# Fitting a nanobody to a myelin P2-like protein

A surface that mixes hydrocarbon with charge poses a double problem: its partner must cover the nonpolar side chains without stranding polar groups away from water. The site studied here, on a myelin P2 protein-like sequence from sea squirts (Ascidiacea), is such a surface. The binder is a 113-residue nanobody, and both chains are numbered sequentially, without an antibody numbering scheme.

Target: MASPLFGKWKLEKSDNFDNYMKAVGVNIALRKMGAVVSSTSEISDVGGNKLRINTQSTFKSADVTFPLGEEFEEHTMDGRVTKTTIVWEGNDKLHQVQKWNDGKRICTLDWIYVDGGMDLRLECDGVVCVRHHSKC

Starting nanobody: QVQLVESGGGLVQPGRSLRLSCAASGYTISNAILAWYRQAPGKQRELVASIITERFIYYADSVKGRFTISRDNGKNTVYLQMNSLKPEDTAVYYCNVDNIQYWGQGTQVTVSS

Structure prediction before any mutation:
Amino acid sequence: MASPLFGKWKLEKSDNFDNYMKAVGVNIALRKMGAVVSSTSEISDVGGNKLRINTQSTFKSADVTFPLGEEFEEHTMDGRVTKTTIVWEGNDKLHQVQKWNDGKRICTLDWIYVDGGMDLRLECDGVVCVRHHSKC
Amino acid sequence: QVQLVESGGGLVQPGRSLRLSCAASGYTISNAILAWYRQAPGKQRELVASIITERFIYYADSVKGRFTISRDNGKNTVYLQMNSLKPEDTAVYYCNVDNIQYWGQGTQVTVSS
Repeated sequence: MASPLFGKWKLEKSDNFDNYMKAVGVNIALRKMGAVVSSTSEISDVGGNKLRINTQSTFKSADVTFPLGEEFEEHTMDGRVTKTTIVWEGNDKLHQVQKWNDGKRICTLDWIYVDGGMDLRLECDGVVCVRHHSKC
Repeated sequence: QVQLVESGGGLVQPGRSLRLSCAASGYTISNAILAWYRQAPGKQRELVASIITERFIYYADSVKGRFTISRDNGKNTVYLQMNSLKPEDTAVYYCNVDNIQYWGQGTQVTVSS
């Protein structure tokens, strides 16, 4: 049927998150908090070629409904305003591209179903972070 | 459009106090990440204090115990109370809202005898 990515995901572990945040430009105070934040993300199909990603965390919450394949304005938890596009790659991966600073800066986020969980792979300026999630 | 206007800087003697204000318009600061940075001549801009959340407040080691960051949501204003000022605190102080998004124009603080 739809995607194994649909459902609720709990963040369990992050690899290289501090270096990724540095590459984005996140200051040390916010990086220190980011290291201890717990979160859940719910990915759902809301019809009309749109998805919803609802992230609840001990820092901030984000509830975003967006059209697949169409650029939209995203307000990130770290304070950026980006022009963002999200597309399917197969039925088990969402590819997200964030552009900001007048298109001069680009980050990518891949939401990847893996057997037993979901990996969120973040990349900015060649710095890669993987945030591992379990189904909840 | 978002504007951040710093005020409260000036020339003061060592040991004295100043209170900086940053009034925001066009943007509500009540849930924003708030920060004060400073830049001394010939130095890189450094983070002085930040409210990440109500329960997560950061101070640089050089100002800890002397400076206090706060906000007044009703006035949409962020403050930096600076006590026991030292010549090393001389800098242009900048207000920052939402980490990397919005910046003020700065206010000069000079601590000199």

Structures and outcomes alike are computed rather than measured, with each substitution's effect judged from how a model rates the predicted interface.

The target presents a helical stretch bearing I28, A29, L30, K32 and M33, alongside loops bearing F59, K60 and D78. The starting nanobody lays CDR1 and CDR2 against the nonpolar residues, while CDR3 makes polar contacts. Each round modifies the reference, the best design so far.

## Round 1: A35→F + T53→N + Y58→W + N99→F

In the starting binder, A35 has no steady contact, T53 rests on target M33 and F59, and Y58 on target I28 and A29. N99 hydrogen-bonds to target N27 and touches L30.

Predicted affinity is higher, and this design becomes the reference. The pose shifts: F99 lies against target L30, D78 and G79, W58 extends its reach to K32, and F35 and N53 only graze the target. Broader aromatic cover plausibly outweighs the lost hydrogen bonds, but no single substitution can take the credit.

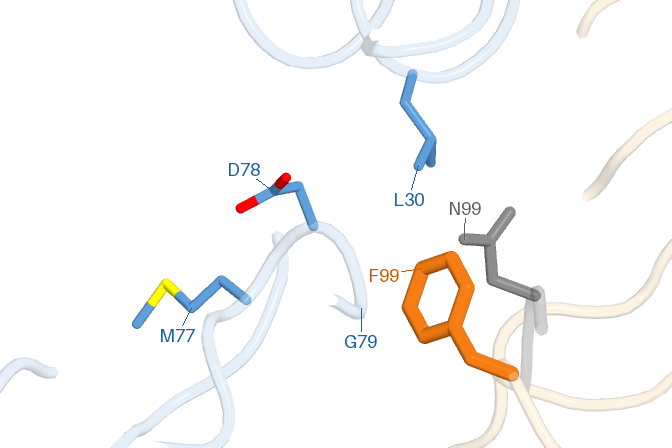
N99→F near target L30, M77, D78 and G79, with the old binder laid onto the new pose; the old side chain is gray, the new one orange and the target blue. Each close-up shows one of several predicted models, with close polar atoms joined by dashes; the text counts only contacts that most of the models share.

## Round 2: D98→S

Binder D98, in CDR3, forms a salt bridge with target K60.

With serine, predicted affinity is far lower, and the model finds no reliable pose. Serine is shorter and uncharged, which suggests that the ion pair anchors the interface.

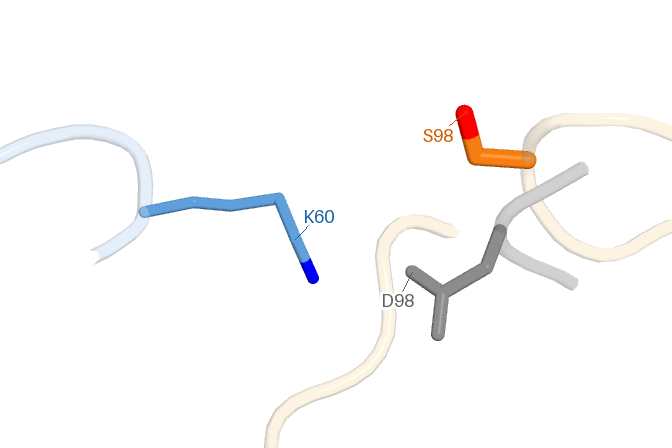
D98→S near target K60, with the variant laid onto the earlier pose.

## Round 3: I52→S

Binder I52, in CDR2, sits against target M33 and F59.

The substitution leaves predicted affinity far lower and the binder's placement uncertain. A small, polar side chain probably leaves these hydrophobic residues poorly covered.

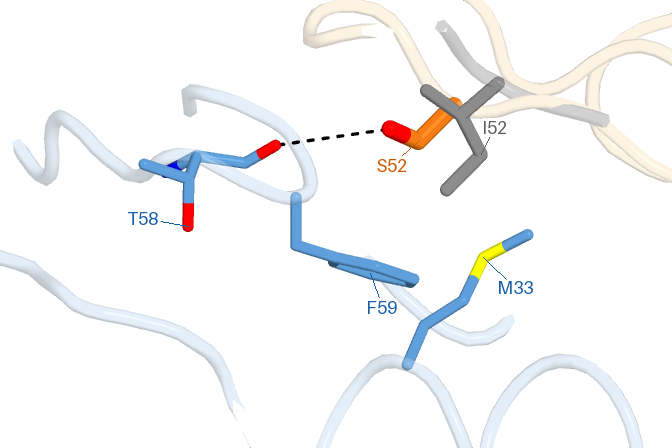
I52→S near target M33, T58 and F59.

## Round 4: F99→Y

This adds a hydroxyl to the CDR3 ring that lies on target L30, D78 and G79.

Small as the change is, predicted affinity is far lower, with no dependable pose. The ring may occupy a space too snug for the hydroxyl, or one that offers it no hydrogen-bond partner.

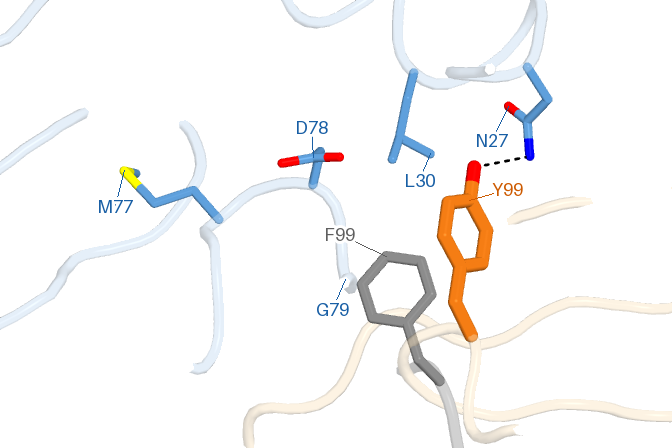
F99→Y near target N27, L30, M77, D78 and G79.

## Round 5: N31→T + F99→D

Binder N31, in CDR1, only brushes target K60, while F99 covers target L30, D78 and G79.

Predicted affinity falls far below the reference, and no convincing complex emerges. Aspartate is the likelier cause, since it would remove nonpolar cover and bring a negative charge near target D78. The threonine's share remains unknown.

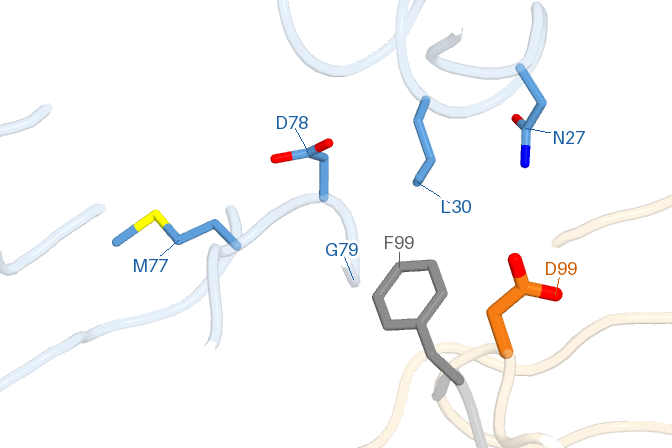
F99→D near target N27, L30, M77, D78 and G79, with the variant laid onto the earlier pose.

## Round 6: F56→N + F99→Y

Binder F56, in CDR2, spans target M33, V36, V37 and T58. F99 contacts target L30, D78 and G79.

Again predicted affinity is far lower and the pose unresolved. F99→Y alone does as much, so the result shows only that asparagine at 56 cannot rescue it.

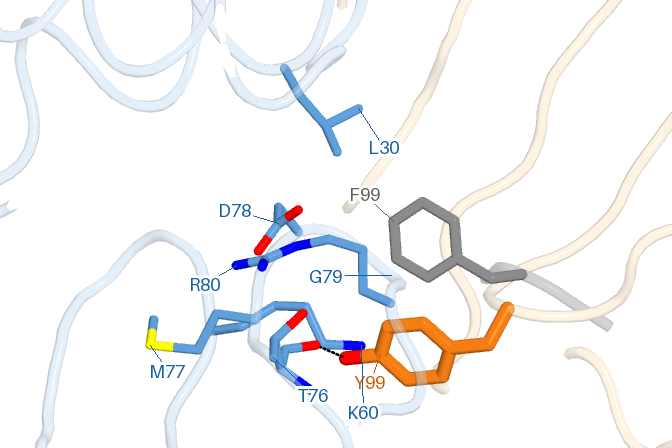
F99→Y near target L30, K60, M77, D78, G79 and R80.

## Round 7: I52→V + R55→Q + F56→Y + F99→L

Binder I52 touches target M33 and F59, and R55 skims target T58. F56 covers the target's M33, V36, V37 and T58, and F99 its L30, D78 and G79.

Predicted affinity is essentially unchanged, so the reference stays. V52 keeps the isoleucine's partners and adds target K60, Q55 remains marginal, Y56 hydrogen-bonds to target T58, and L99 retains only target G79. These conservative substitutions may each be tolerated, or gains may be cancelling losses.

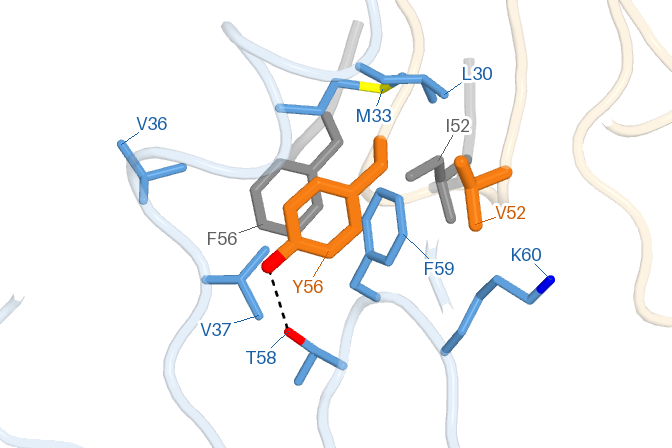
F56→Y and I52→V near target M33, V36, V37, T58, F59 and K60.

## Round 8: I33→L + F56→Y + I57→L + D98→W

Binder I33, in CDR1, meets target L30, F59 and K60. F56 lies on target M33, V36, V37 and T58, I57 just reaches target M33, and D98 pairs with target K60.

The combination gives far lower predicted affinity and no trustworthy pose. Removal of the salt bridge could suffice, judging from round 2, although the other substitutions may contribute.

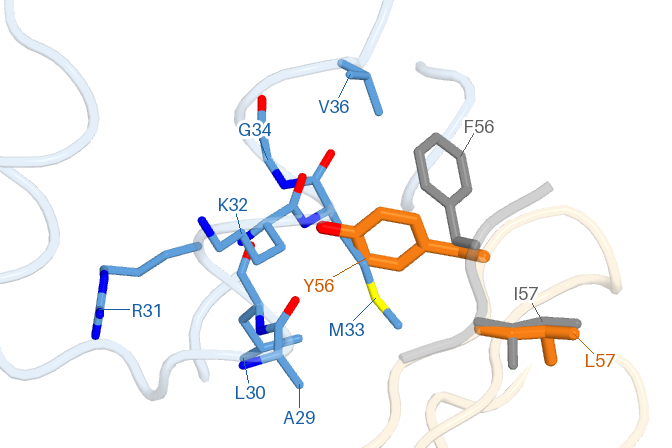
F56→Y and I57→L near target A29, L30, K32, M33 and V36, with the variant laid onto the earlier pose.

## Round 9: F56→W + F99→I

Both binder phenylalanines change: F56 on target M33, V36, V37 and T58, and F99 on target L30, D78 and G79.

Predicted affinity is lower. W56, though larger, touches only target M33 and V36, and I99 keeps only L30. Binder W58 also loses target K32. The shapes seem to fit less well, but either substitution could be responsible.

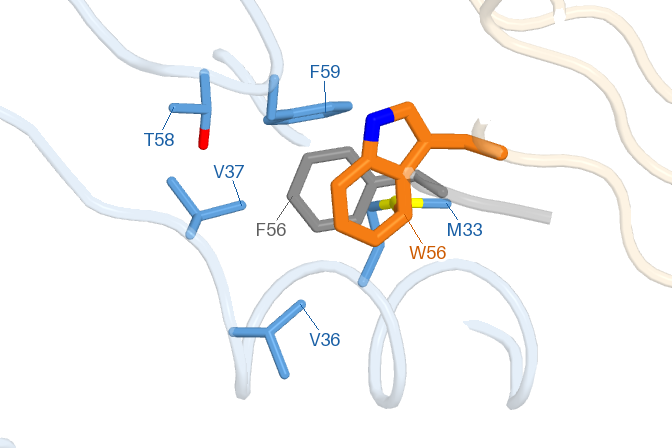
F56→W near target M33, V36, V37, T58 and F59.

## Round 10: F56→M

A flexible thioether chain replaces the binder ring that contacts target M33, V36, V37 and T58.

The result is higher predicted affinity, and M56 is carried into the reference. It touches target M33 and T58, while neighbouring binder W58 gains contact with M33. Methionine may adapt to the surface and let the tryptophan settle closer, so that fit counts for more than reach.

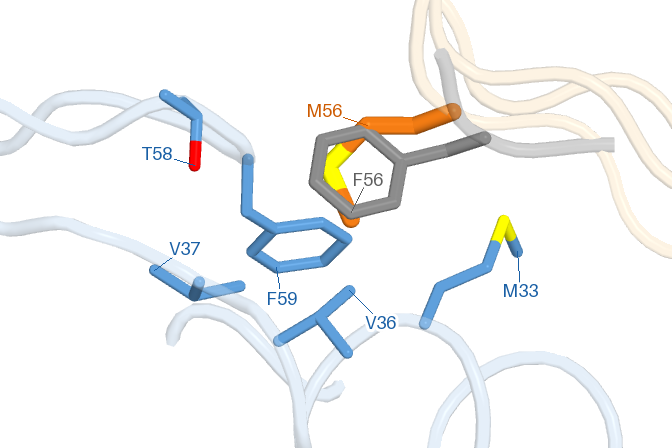
F56→M near target M33, V36, V37, T58 and F59.

## Round 11: I57→L + F99→M

Binder I57 makes glancing contact with target M33, and F99 rests on target L30, D78 and G79.

Here predicted affinity is far lower. L57 stays peripheral, while M99 leaves target L30 for D78, G79 and R80 and forms a backbone hydrogen bond with G79. Losing L30 is an incomplete explanation, because L99 also loses it in round 7 with no net penalty. The contacts do not account for so large a drop.

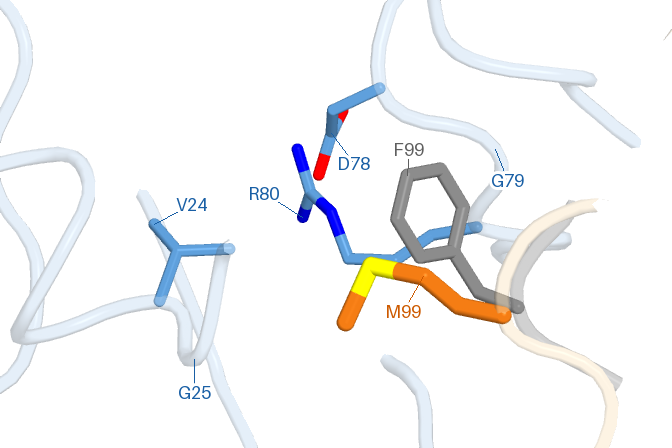
F99→M near target V24, G25, D78, G79 and R80, with the old binder laid onto the new pose.

## Round 12: N31→D

This places a negative charge on a binder residue that lightly touches target K60.

Predicted affinity holds about level, and the reference keeps N31. D31 hydrogen-bonds to target K60 through its backbone, but forms no salt bridge. A backbone contact needs no particular side chain, which may explain the indifference.

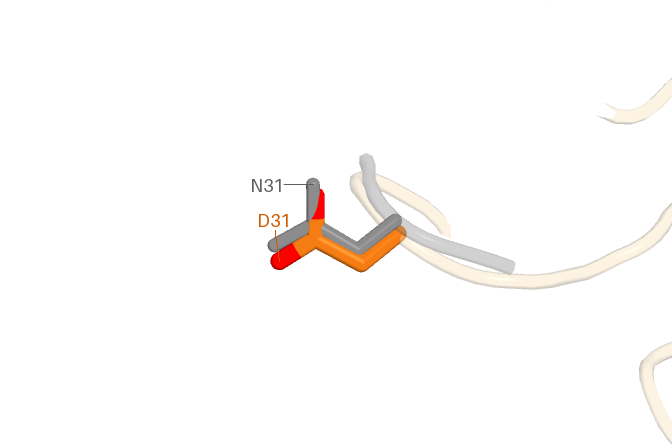
N31→D, with no target residue close enough to be drawn.

## Round 13: F99→Q

An amide takes the place of the binder ring on target L30, D78 and G79.

The variant has lower predicted affinity. Q99 hydrogen-bonds to the backbone of target D78 but gives up the ring's packing. The bond apparently does not repay that loss, perhaps because an amide already bonds well to water.

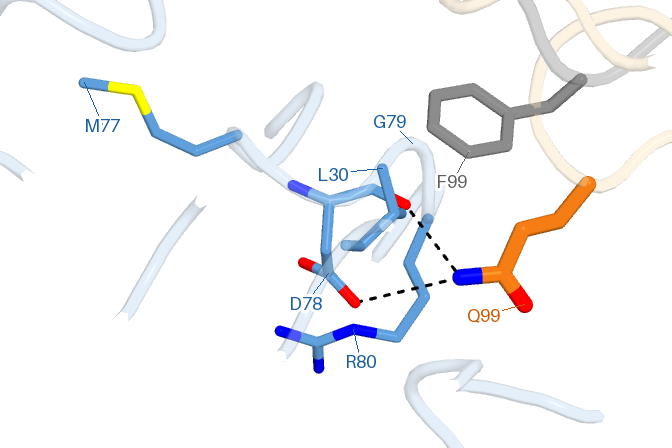
F99→Q near target L30, M77, D78, G79 and R80.

## Round 14: I33→D + S50→D + W58→M + D98→Y

Binder I33 contacts target L30, F59 and K60, and S50 grazes target A29 and M33. W58 lies along target I28, A29, K32 and M33, and D98 bridges to target K60.

No credible pose results, and predicted affinity is far lower. The set puts carboxylates against nonpolar surface, removes a broad ring and breaks the salt bridge. Any of these might be costly.

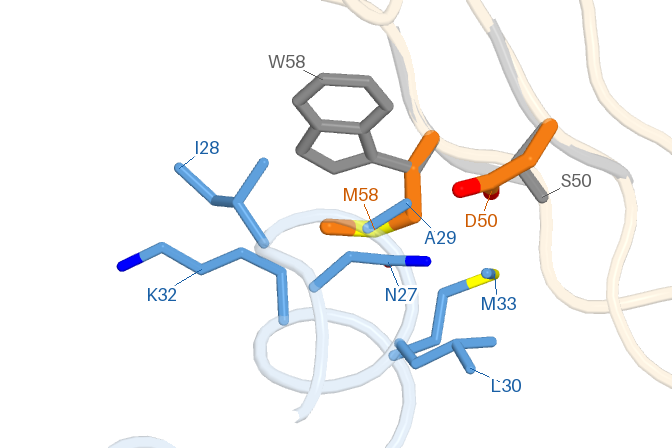
W58→M and S50→D near target N27, I28, A29, L30, K32 and M33, with the variant laid onto the earlier pose.

## Round 15: N53→R

In the current reference, binder N53 in CDR2 hydrogen-bonds to the backbone of target T58.

Arginine makes predicted affinity far lower. It skims the target from S57 to S61 without a firm contact. Its length and its positive charge near target K60 are plausible liabilities.

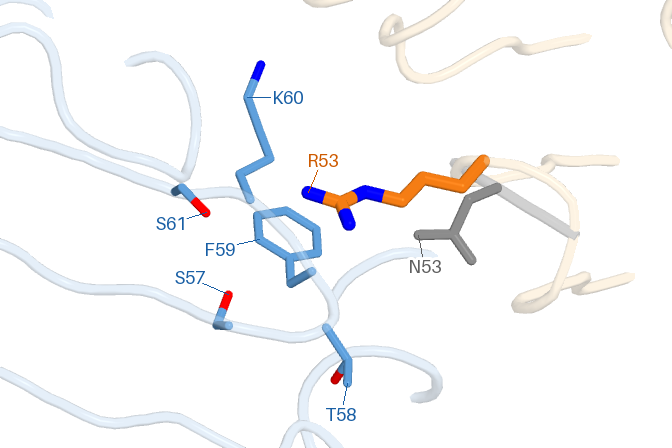
N53→R near target S57, T58, F59, K60 and S61.

## Round 16: I33→V + I52→Y

Binder I33 touches target L30, F59 and K60, while I52 touches target M33 and F59.

Predicted affinity is higher, and both substitutions enter the reference. Y52 lies against target M33, F59 and K60 and hydrogen-bonds to the backbone of F59, while V33 contacts target L30 and M33. The smaller valine may make room for the ring, though neither is tested alone. The gain comes despite the loss of binder N53's hydrogen bond and of W58's contact with target M33, so neither appears essential.

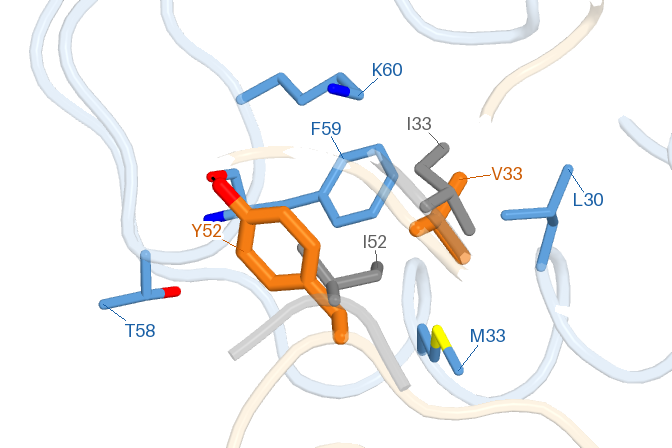
I52→Y and I33→V near target L30, M33, T58, F59 and K60.

## What the predictions favor

The best design is that of round 16, with a confidently modelled interface and far higher predicted affinity than the start. It carries I33→V + A35→F + I52→Y + T53→N + F56→M + Y58→W + N99→F.

Final nanobody: QVQLVESGGGLVQPGRSLRLSCAASGYTISNAVLFWYRQAPGKQRELVASIYNERMIWYADSVKGRFTISRDNGKNTVYLQMNSLKPEDTAVYYCNVDFIQYWGQGTQVTVSS

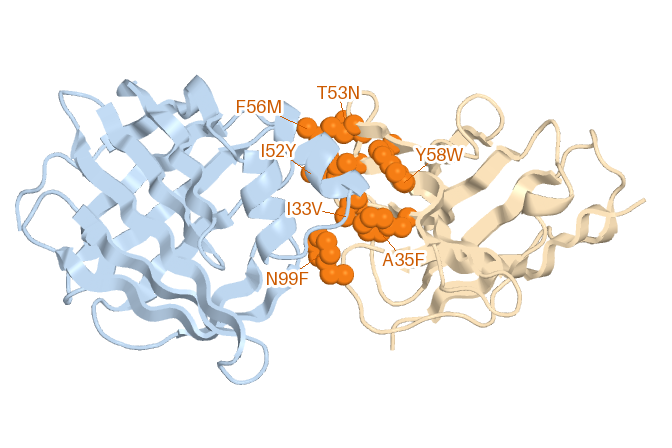
The final complex, with the target pale blue, the binder pale orange and side chains that differ from the start as orange spheres.

The predictions favor broad nonpolar cover held by an ion pair. Binder position 98 needs its aspartate opposite target K60, and every variant lacking it loses a reliable pose. Position 99 does best as phenylalanine against target L30, D78 and G79, although leucine is tolerated in one combination.

Over target M33 and F59, binder position 52 needs nonpolar substance, best supplied by tyrosine alongside valine at 33. Flexible methionine suits position 56. Tryptophan at 58 covers target I28, A29 and K32, and phenylalanine at 35 adds contact with L30, though neither benefit is isolated. Binder N31 contributes through its backbone and can also be aspartate.

The substitutions to avoid are serine at binder 52 or 98, arginine at 53, and tyrosine, glutamine or probably aspartate at 99. On this target, the predictions welcome a polar group where it finds a partner while the nonpolar packing around it is preserved.